# Interface changes in a minibinder against a Clostridium maturase domain

The target is a group II intron maturase-specific domain-containing protein from Clostridium, and the sequence used may represent a single domain.

Target sequence: MFGKAYSSISKQSLKIHKEKLRDILNRSKPIPLEQRINKLNQINTGWVNYYGVSKCKGILGQLDIWIRRRLRMCIWKQWKKVKTRYRNLKKLGLTHYQSIKFANTRKGYWRIANSAALNTTLTNQFFADLGLKSLTASLY

Starting minibinder, 79 residues: MRELTYEEHEEAYDLIDDYLMGLIDDKEIVRKFKSFSKEHQFFVVSLLHVLIEENKKSDSEISKEKIKIYKELLEMFAQ

The site is rich in basic residues. The target's helices present K18, R22, R69 and R70 alongside L14, Q62 and W66, while its loops contribute F2, R27 and the stretch from G108 to R111. The starting binder meets this surface mainly through helix 1, its flanking loops and helix 4.

All structures and binding effects here are predictions, as none of these binders has been made or assayed. Each candidate is built from and compared with the parent, the best design up to that point. Changes always refer to binder residues.

## 1. G22->A

Binder G22, in the loop after helix 1, only grazes target G3 and K11. Alanine here is predicted to weaken binding, and the starting design remains the parent. No reliable complex emerges, but the loop may need a backbone conformation that glycine adopts more easily.

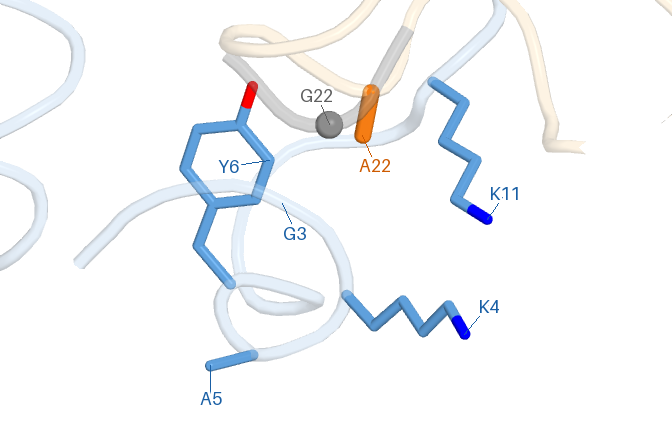
G22->A near target G3 and K11, with the old residue gray, the new one orange and the target blue, as in all close-ups. These views use one predicted model apiece and draw its polar contacts as dashes; the text goes by what most predictions agree on, which may be fewer bonds.

## 2. L23->E

In the same loop, binder L23 rests against target L14 and K15. Glutamate is predicted to weaken binding greatly and is not kept. The candidate's placement is uncertain; a carboxylate probably suits this patch of leucine and lysine carbon atoms poorly, despite the positive charge nearby.

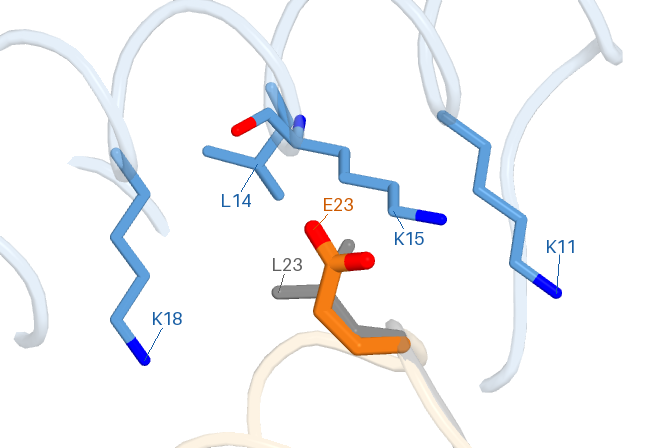
L23->E overlaid on the parent's pose, beside target L14 and K15.

## 3. Y6->Q

Binder Y6, early in helix 1, lies against target R27 and W110. Glutamine is predicted to leave binding about the same, so the parent stands. Q6 contacts target G108, Y109 and W110 and hydrogen-bonds to the backbone of the latter two, while binder E61 loses contact with target M1. The new bonds may offset the loss of the ring.

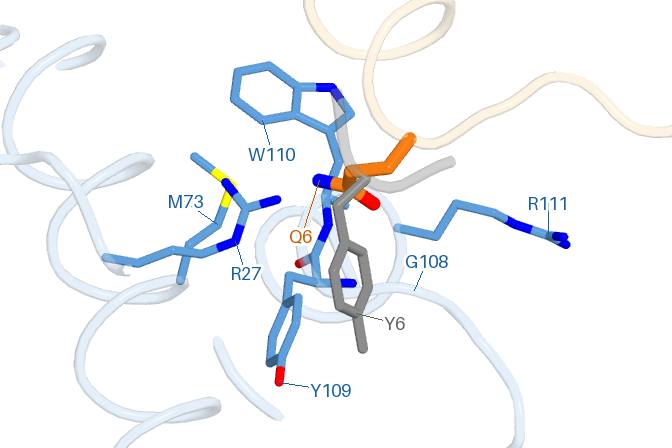
Y6->Q with target R27, G108, Y109 and W110.

## 4. Y13->Q and M21->S

On helix 1, binder Y13 contacts target R69, and binder M21 nestles among target K18, I59, Q62 and L63. Together the changes are predicted to weaken binding sharply, and both are dropped. No dependable pose results. Removing methionine from a partly hydrophobic patch is a plausible cause, although neither change is tested alone.

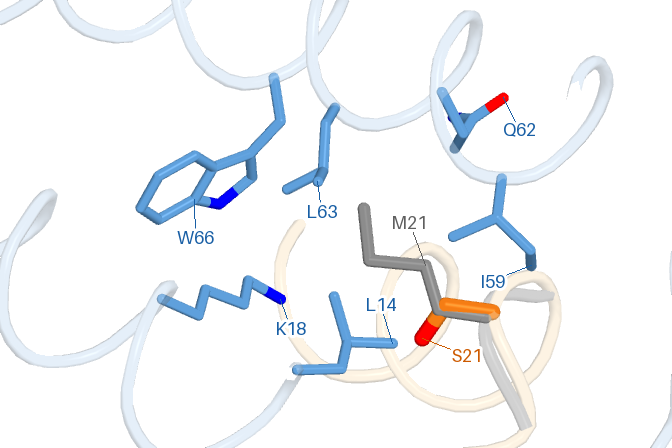
M21->S superimposed on the parent's pose, among target K18, I59, Q62 and L63.

## 5. E3->Y, M21->A and L23->Q

Binder E3, in the N-terminal loop, forms a salt bridge with target K107, while binder M21 and L23 cover a patch that includes target L14, I59 and L63. The combination is predicted to weaken binding greatly, leaving the parent in place. Its contacts cannot be assigned reliably, but losing two neighboring hydrophobic side chains may undo this end of the interface.

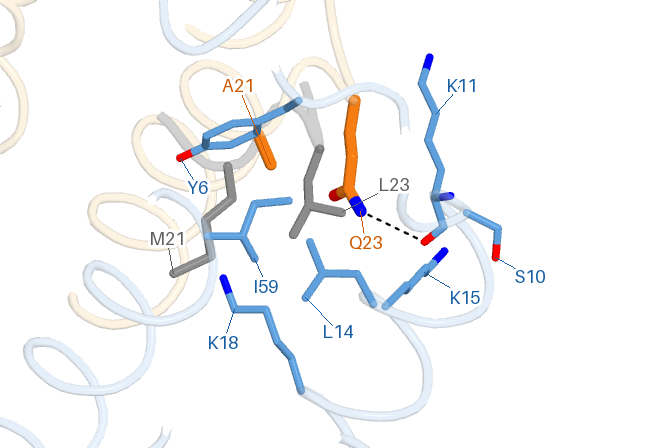
M21->A and L23->Q near target L14, K15, K18 and I59.

## 6. H9->Y, Y13->H and E65->D

Binder H9 and Y13, on helix 1, touch target R111 and R69 respectively. On helix 4, binder E65 contacts target M1 and F2 and hydrogen-bonds to the F2 backbone. This set is predicted to strengthen binding, and the candidate becomes the parent.

Y9 reaches target G108 as well as R111, H13 stays on target R69, and D65 touches target F2 without the hydrogen bond. Binder F43 gains contact with target I112, while binder E61 leaves target M1. Fuller packing around target R111 may explain the gain, but no single change can be credited.

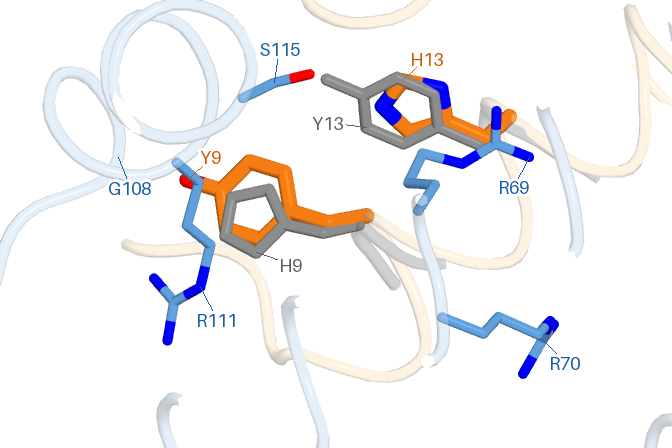
H9->Y and Y13->H with target R69, G108 and R111.

## 7. E3->Y, L4->Q and D17->Y

Binder E3 now pairs with target R111, and its loop neighbor L4 has no stable contact. Binder D17, on helix 1, hydrogen-bonds to target Q62 and forms a salt bridge with target R69. The changes are predicted to weaken binding severely and are discarded. The bound arrangement is unresolved; tyrosine may be too bulky at position 17, or position 3 may need its charge.

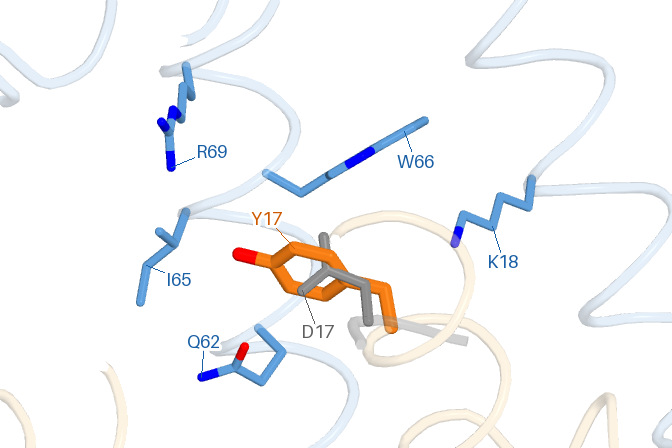
D17->Y beside target Q62, W66 and R69.

## 8. L4->H, D18->P and L23->G

Binder L4 lacks a steady partner, D18 on helix 1 pairs with target K18, and binder L23 covers target L14 and K15. Replacing all three is predicted to weaken binding greatly, so the parent is retained. No trustworthy pose is obtained. Proline removes a charge and probably distorts the helix, while glycine strips away hydrophobic surface.

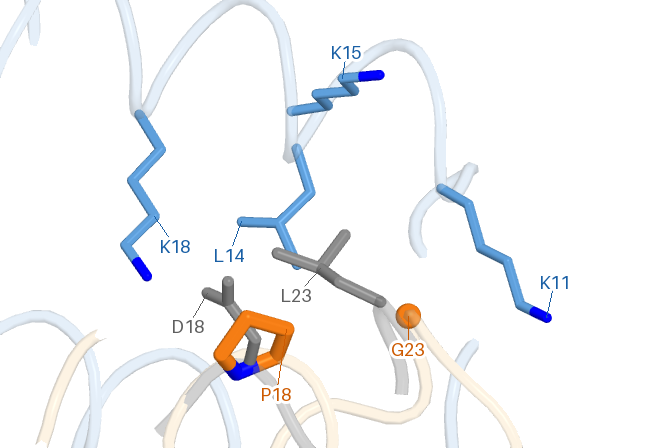
L23->G and D18->P placed on the parent's pose, near target L14, K15 and K18.

## 9. Y9->H, D17->A and D65->E

Binder Y9 touches target G108 and R111, D17 engages target Q62 and R69, and D65 meets target F2. Predicted binding is essentially unchanged, and the parent stays. H9 contacts target W110, A17 just brushes target W66, and E65 has no stable partner. Binder E10, I62 and K66 also lose interactions with target R27, M1 and Q62, respectively. The contacts do not explain why these losses cost so little.

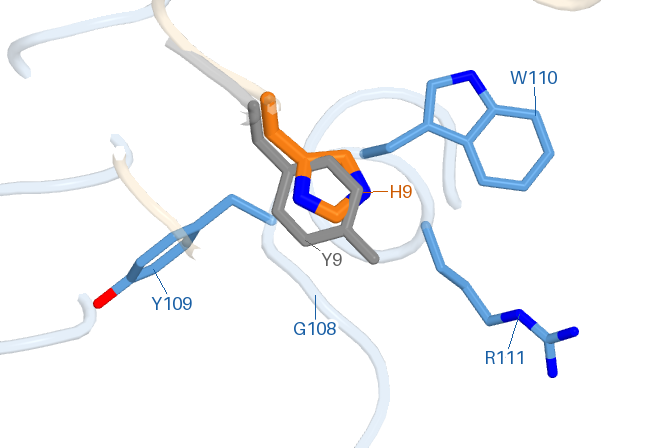
Y9->H beside target G108, W110 and R111.

## 10. K66->E

Binder K66, on helix 4, lies against target F2 and hydrogen-bonds to target Q62. Reversing its charge is predicted to weaken binding greatly, and lysine is kept. The model offers no reliable complex. Glutamate is shorter and cannot donate a hydrogen bond, so it may fail in both roles.

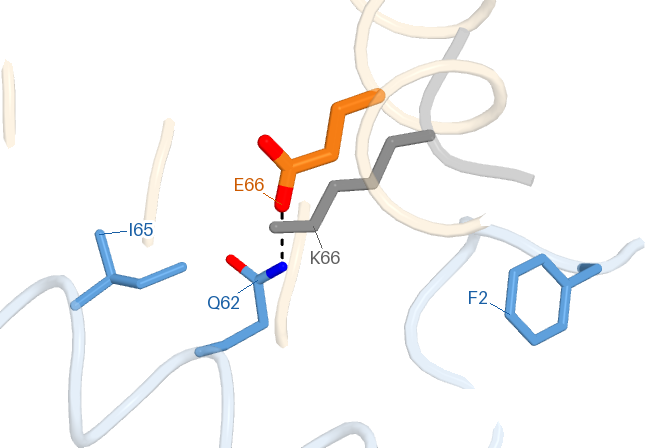
K66->E with target F2, Q62 and I65.

## 11. Y9->K and K34->R

Binder Y9 sits against target G108 and R111, whereas binder K34, on helix 2, makes no consistent contact. The pair is predicted to weaken binding sharply and is not adopted. With the pose uncertain, repulsion between K9 and target R111 is only a suggestion, and a contribution from R34 cannot be excluded.

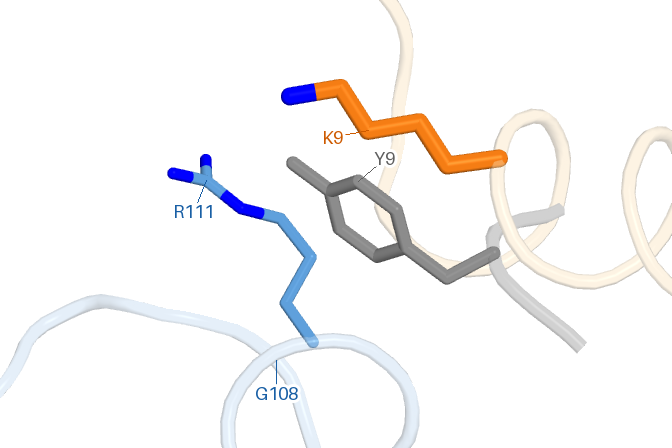
Y9->K near target G108 and R111.

## 12. E10->D

Binder E10, on helix 1, forms salt bridges with target R27 and R70. Shortening it is predicted to weaken binding, so glutamate stays. D10 keeps both bridges and also rests against target R70, leaving the decline unexplained by contacts. The shorter side chain may reach the arginines with poorer geometry.

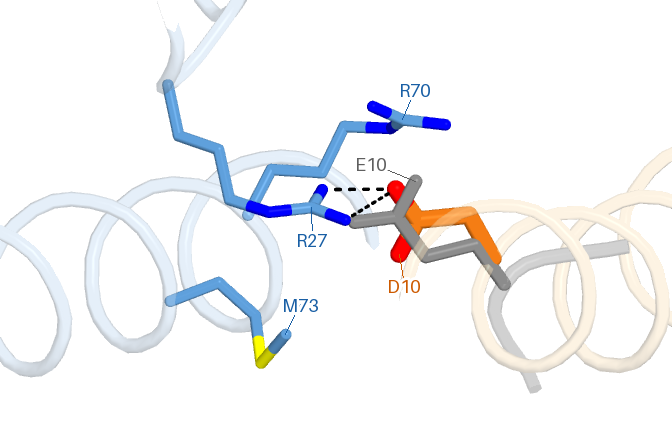
E10->D with target R27, R70 and M73.

## 13. L20->N

Near the end of helix 1, binder L20 contacts target F2 and Q62. Asparagine is predicted to weaken binding greatly and is rejected. The candidate has no well-defined pose, but an amide is probably a poor substitute for leucine against a phenyl ring.

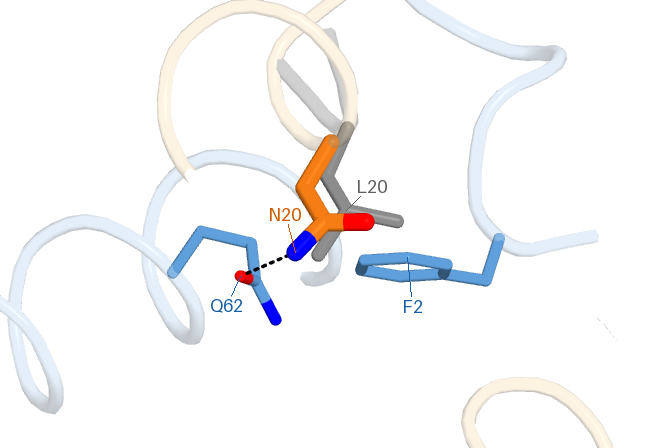
L20->N beside target F2 and Q62.

## 14. Y6->N and E7->D

In this parent, binder Y6 contacts target R27 and M73, and its helix neighbor E7 only skims target R27. The two changes are predicted to strengthen binding and are carried forward.

N6 touches target G108 and W110 and hydrogen-bonds to the W110 backbone, while D7 has no steady contact. Binder E10 and H13 also reach target W110, H13 with a hydrogen bond. In exchange, binder E10 loses its bridge to target R27, and binder D14 loses its bonds to target W66 and R70. Helix 1 may be settling closer to the W110 loop, though this candidate cannot separate the two changes.

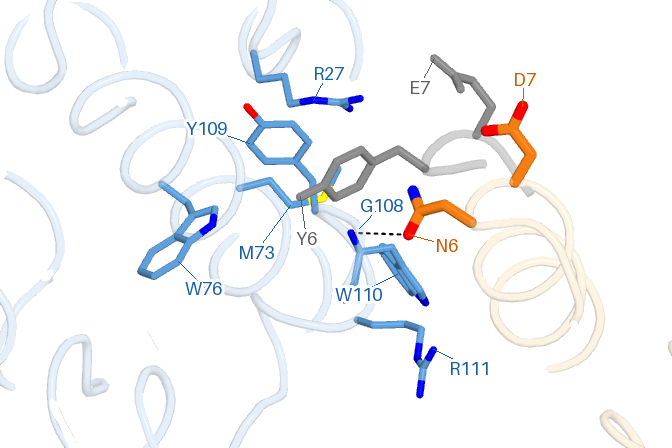
Y6->N and E7->D near target R27, M73, G108 and W110.

## 15. N6->Y

Binder N6, which contacts target G108 and W110, reverts to tyrosine while D7 remains. The reversion is predicted to strengthen binding, giving a new parent.

Y6 fits among target R27, M73, W76, G108, Y109 and W110, with a hydrogen bond to W76 and a main-chain hydrogen bond to G108. Binder M1 gains contact with target I112, and binder E3 with target Y109 and R111. Binder Y9 leaves target R111, and target W110 loses its E10 contact and H13 hydrogen bond.

The ring probably fills this pocket better than asparagine. Because the candidate differs from candidate 6 only by E7->D, that change accounts for the predicted gain between them, perhaps by letting tyrosine seat more deeply.

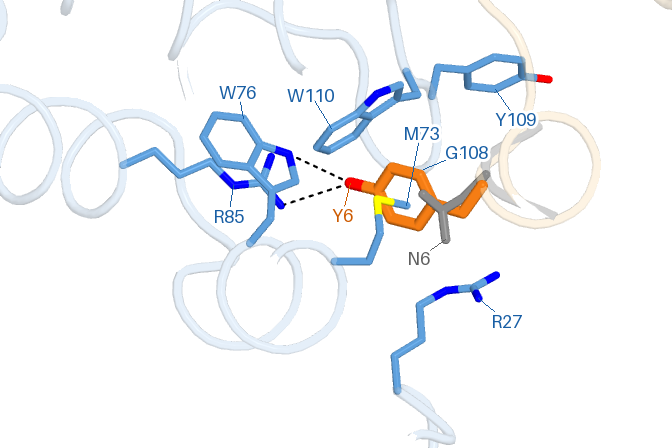
N6->Y among target R27, M73, W76 and W110, with the previous binder overlaid on the new pose.

## 16. E3->W, Y19->Q and I62->T

Binder E3 contacts target Y109 and R111, Y19 on helix 1 grazes target K4, and I62 on helix 4 lies against target F2 and K57. These changes are predicted to weaken binding severely, and none is kept. No convincing complex forms in the model. Losing the acid near target R111 or hydrophobic surface near target F2 could each contribute.

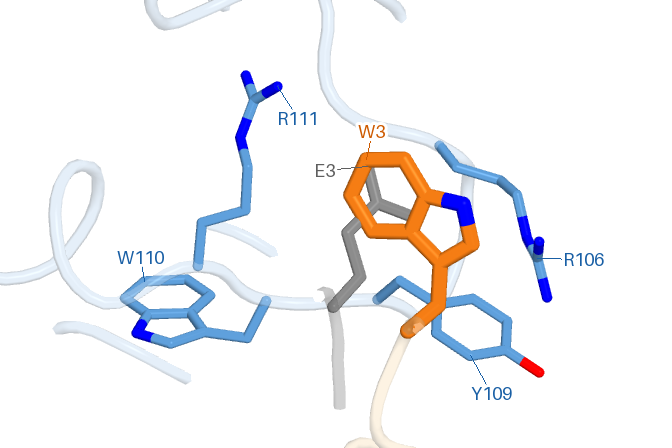
E3->W mapped onto the parent's pose, near target Y109 and R111.

## 17. E3->L and L4->I

Binder E3 rests on target Y109 and R111, and binder L4 shares a main-chain hydrogen bond with target W110. Changing both is predicted to weaken binding greatly, so the parent holds. The new contacts are uncertain. Leucine forfeits attraction to the arginine, and beta-branched isoleucine may disturb the backbone pairing.

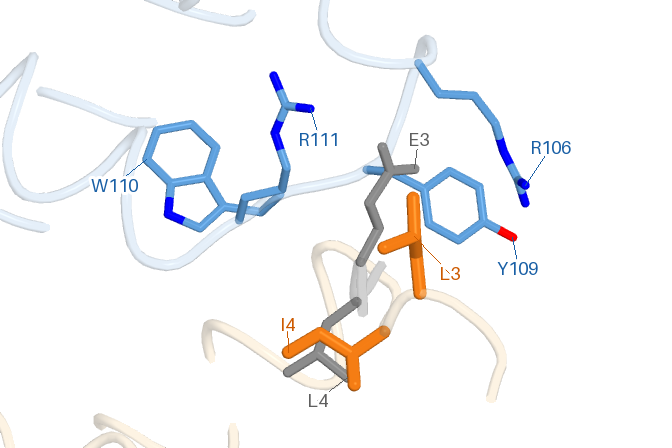
E3->L and L4->I overlaid on the parent's pose, beside target Y109, W110 and R111.

## 18. E10->A, Y19->D and L20->N

Along helix 1, binder E10 bridges target R27 and R70, Y19 lightly touches target K4, and L20 meets target F2 and Q62. The set is predicted to weaken binding sharply and is dropped. It yields no reliable pose. L20->N, damaging alone in candidate 13, may be sufficient, so little can be inferred about the other changes.

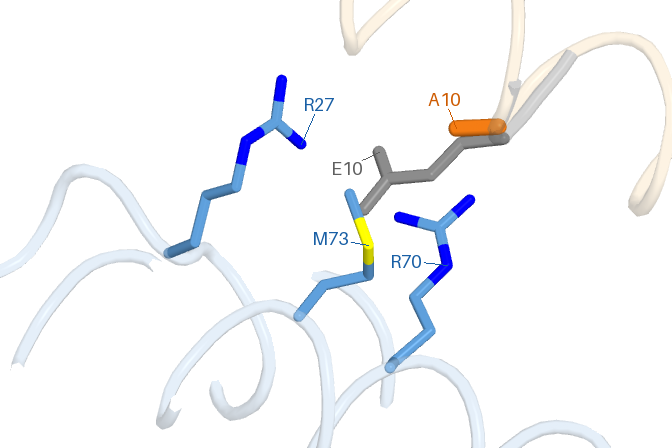
E10->A superimposed on the parent's pose, with target R27, R70 and M73.

## 19. L4->F, H13->D and L47->T

Binder L4 pairs with the backbone of target W110, H13 lies against and hydrogen-bonds to target R69, and L47 on helix 3 just reaches target I112. The combination is predicted to weaken binding greatly, and the parent is retained.

F4 and T47 have no stable contacts, and D13 touches target W110 instead of R69. Binder D17 gains a bridge to target K18, but binder M1 and E3 lose their contacts. Release of the binder's N-terminal loop may underlie the decline, although no change is isolated.

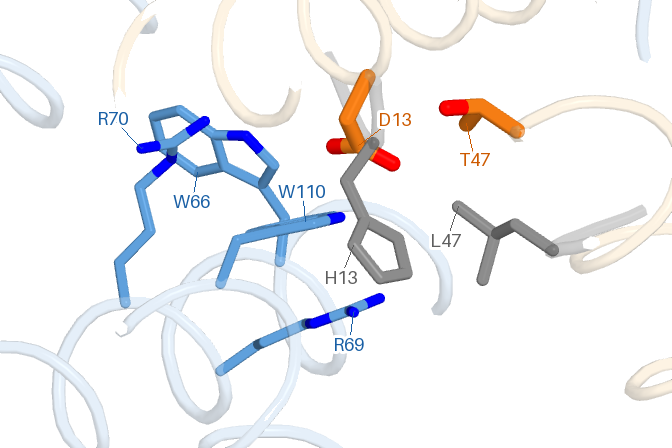
H13->D and L47->T with target W66, R69, R70 and W110.

## The final design

Candidate 15 is the best design and is predicted to bind far more strongly than the start. It carries E7->D, H9->Y, Y13->H and E65->D.

Final sequence: MRELTYDEYEEAHDLIDDYLMGLIDDKEIVRKFKSFSKEHQFFVVSLLHVLIEENKKSDSEISKDKIKIYKELLEMFAQ

In its confidently modelled interface, binder D7 forms a salt bridge with target R27, and binder D65 hydrogen-bonds to the backbone of target F2. Binder Y9 contacts target R69, M73 and W110 and hydrogen-bonds to target S115.

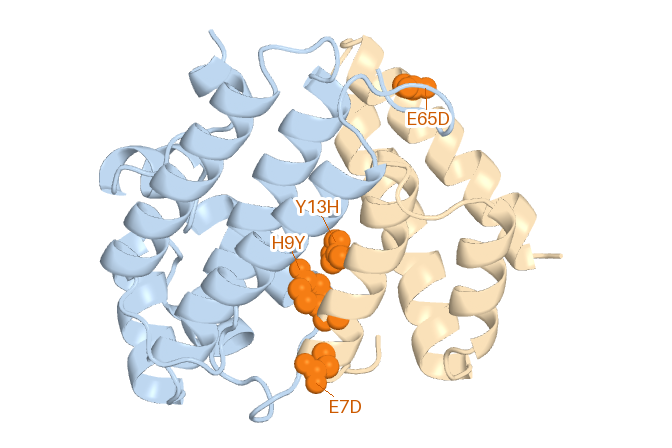
The final complex, with the target pale blue, the binder pale orange and side chains that differ from the start as orange spheres.

## What this target wants from a binder

The predictions favor an acidic helix 1, with binder D7, E10, D14 and D18 facing target R27, R70, R22 and K18. Length matters: aspartate is preferred at position 7 and glutamate at 10. Binder D17 appears less essential, since alanine is tolerated in one combination.

At one end of the helix, they favor binder Y6 in the pocket lined by target M73, W76 and W110, accompanied by binder Y9 and H13 and an unaltered E3 and L4. At the other end, they favor hydrophobic side chains at binder positions 20 and 23, and probably 21, with glycine at 22. Binder K66 supplies both packing and a hydrogen bond, joining binder I62 and I69 around target F2.

The clearest things to avoid are polar replacements for binder L20 or L23 and an acid at position 66. Small residues at 21, proline at 18, lysine at 9 and large uncharged residues at 3 also look unfavorable, though that evidence comes only from combined changes.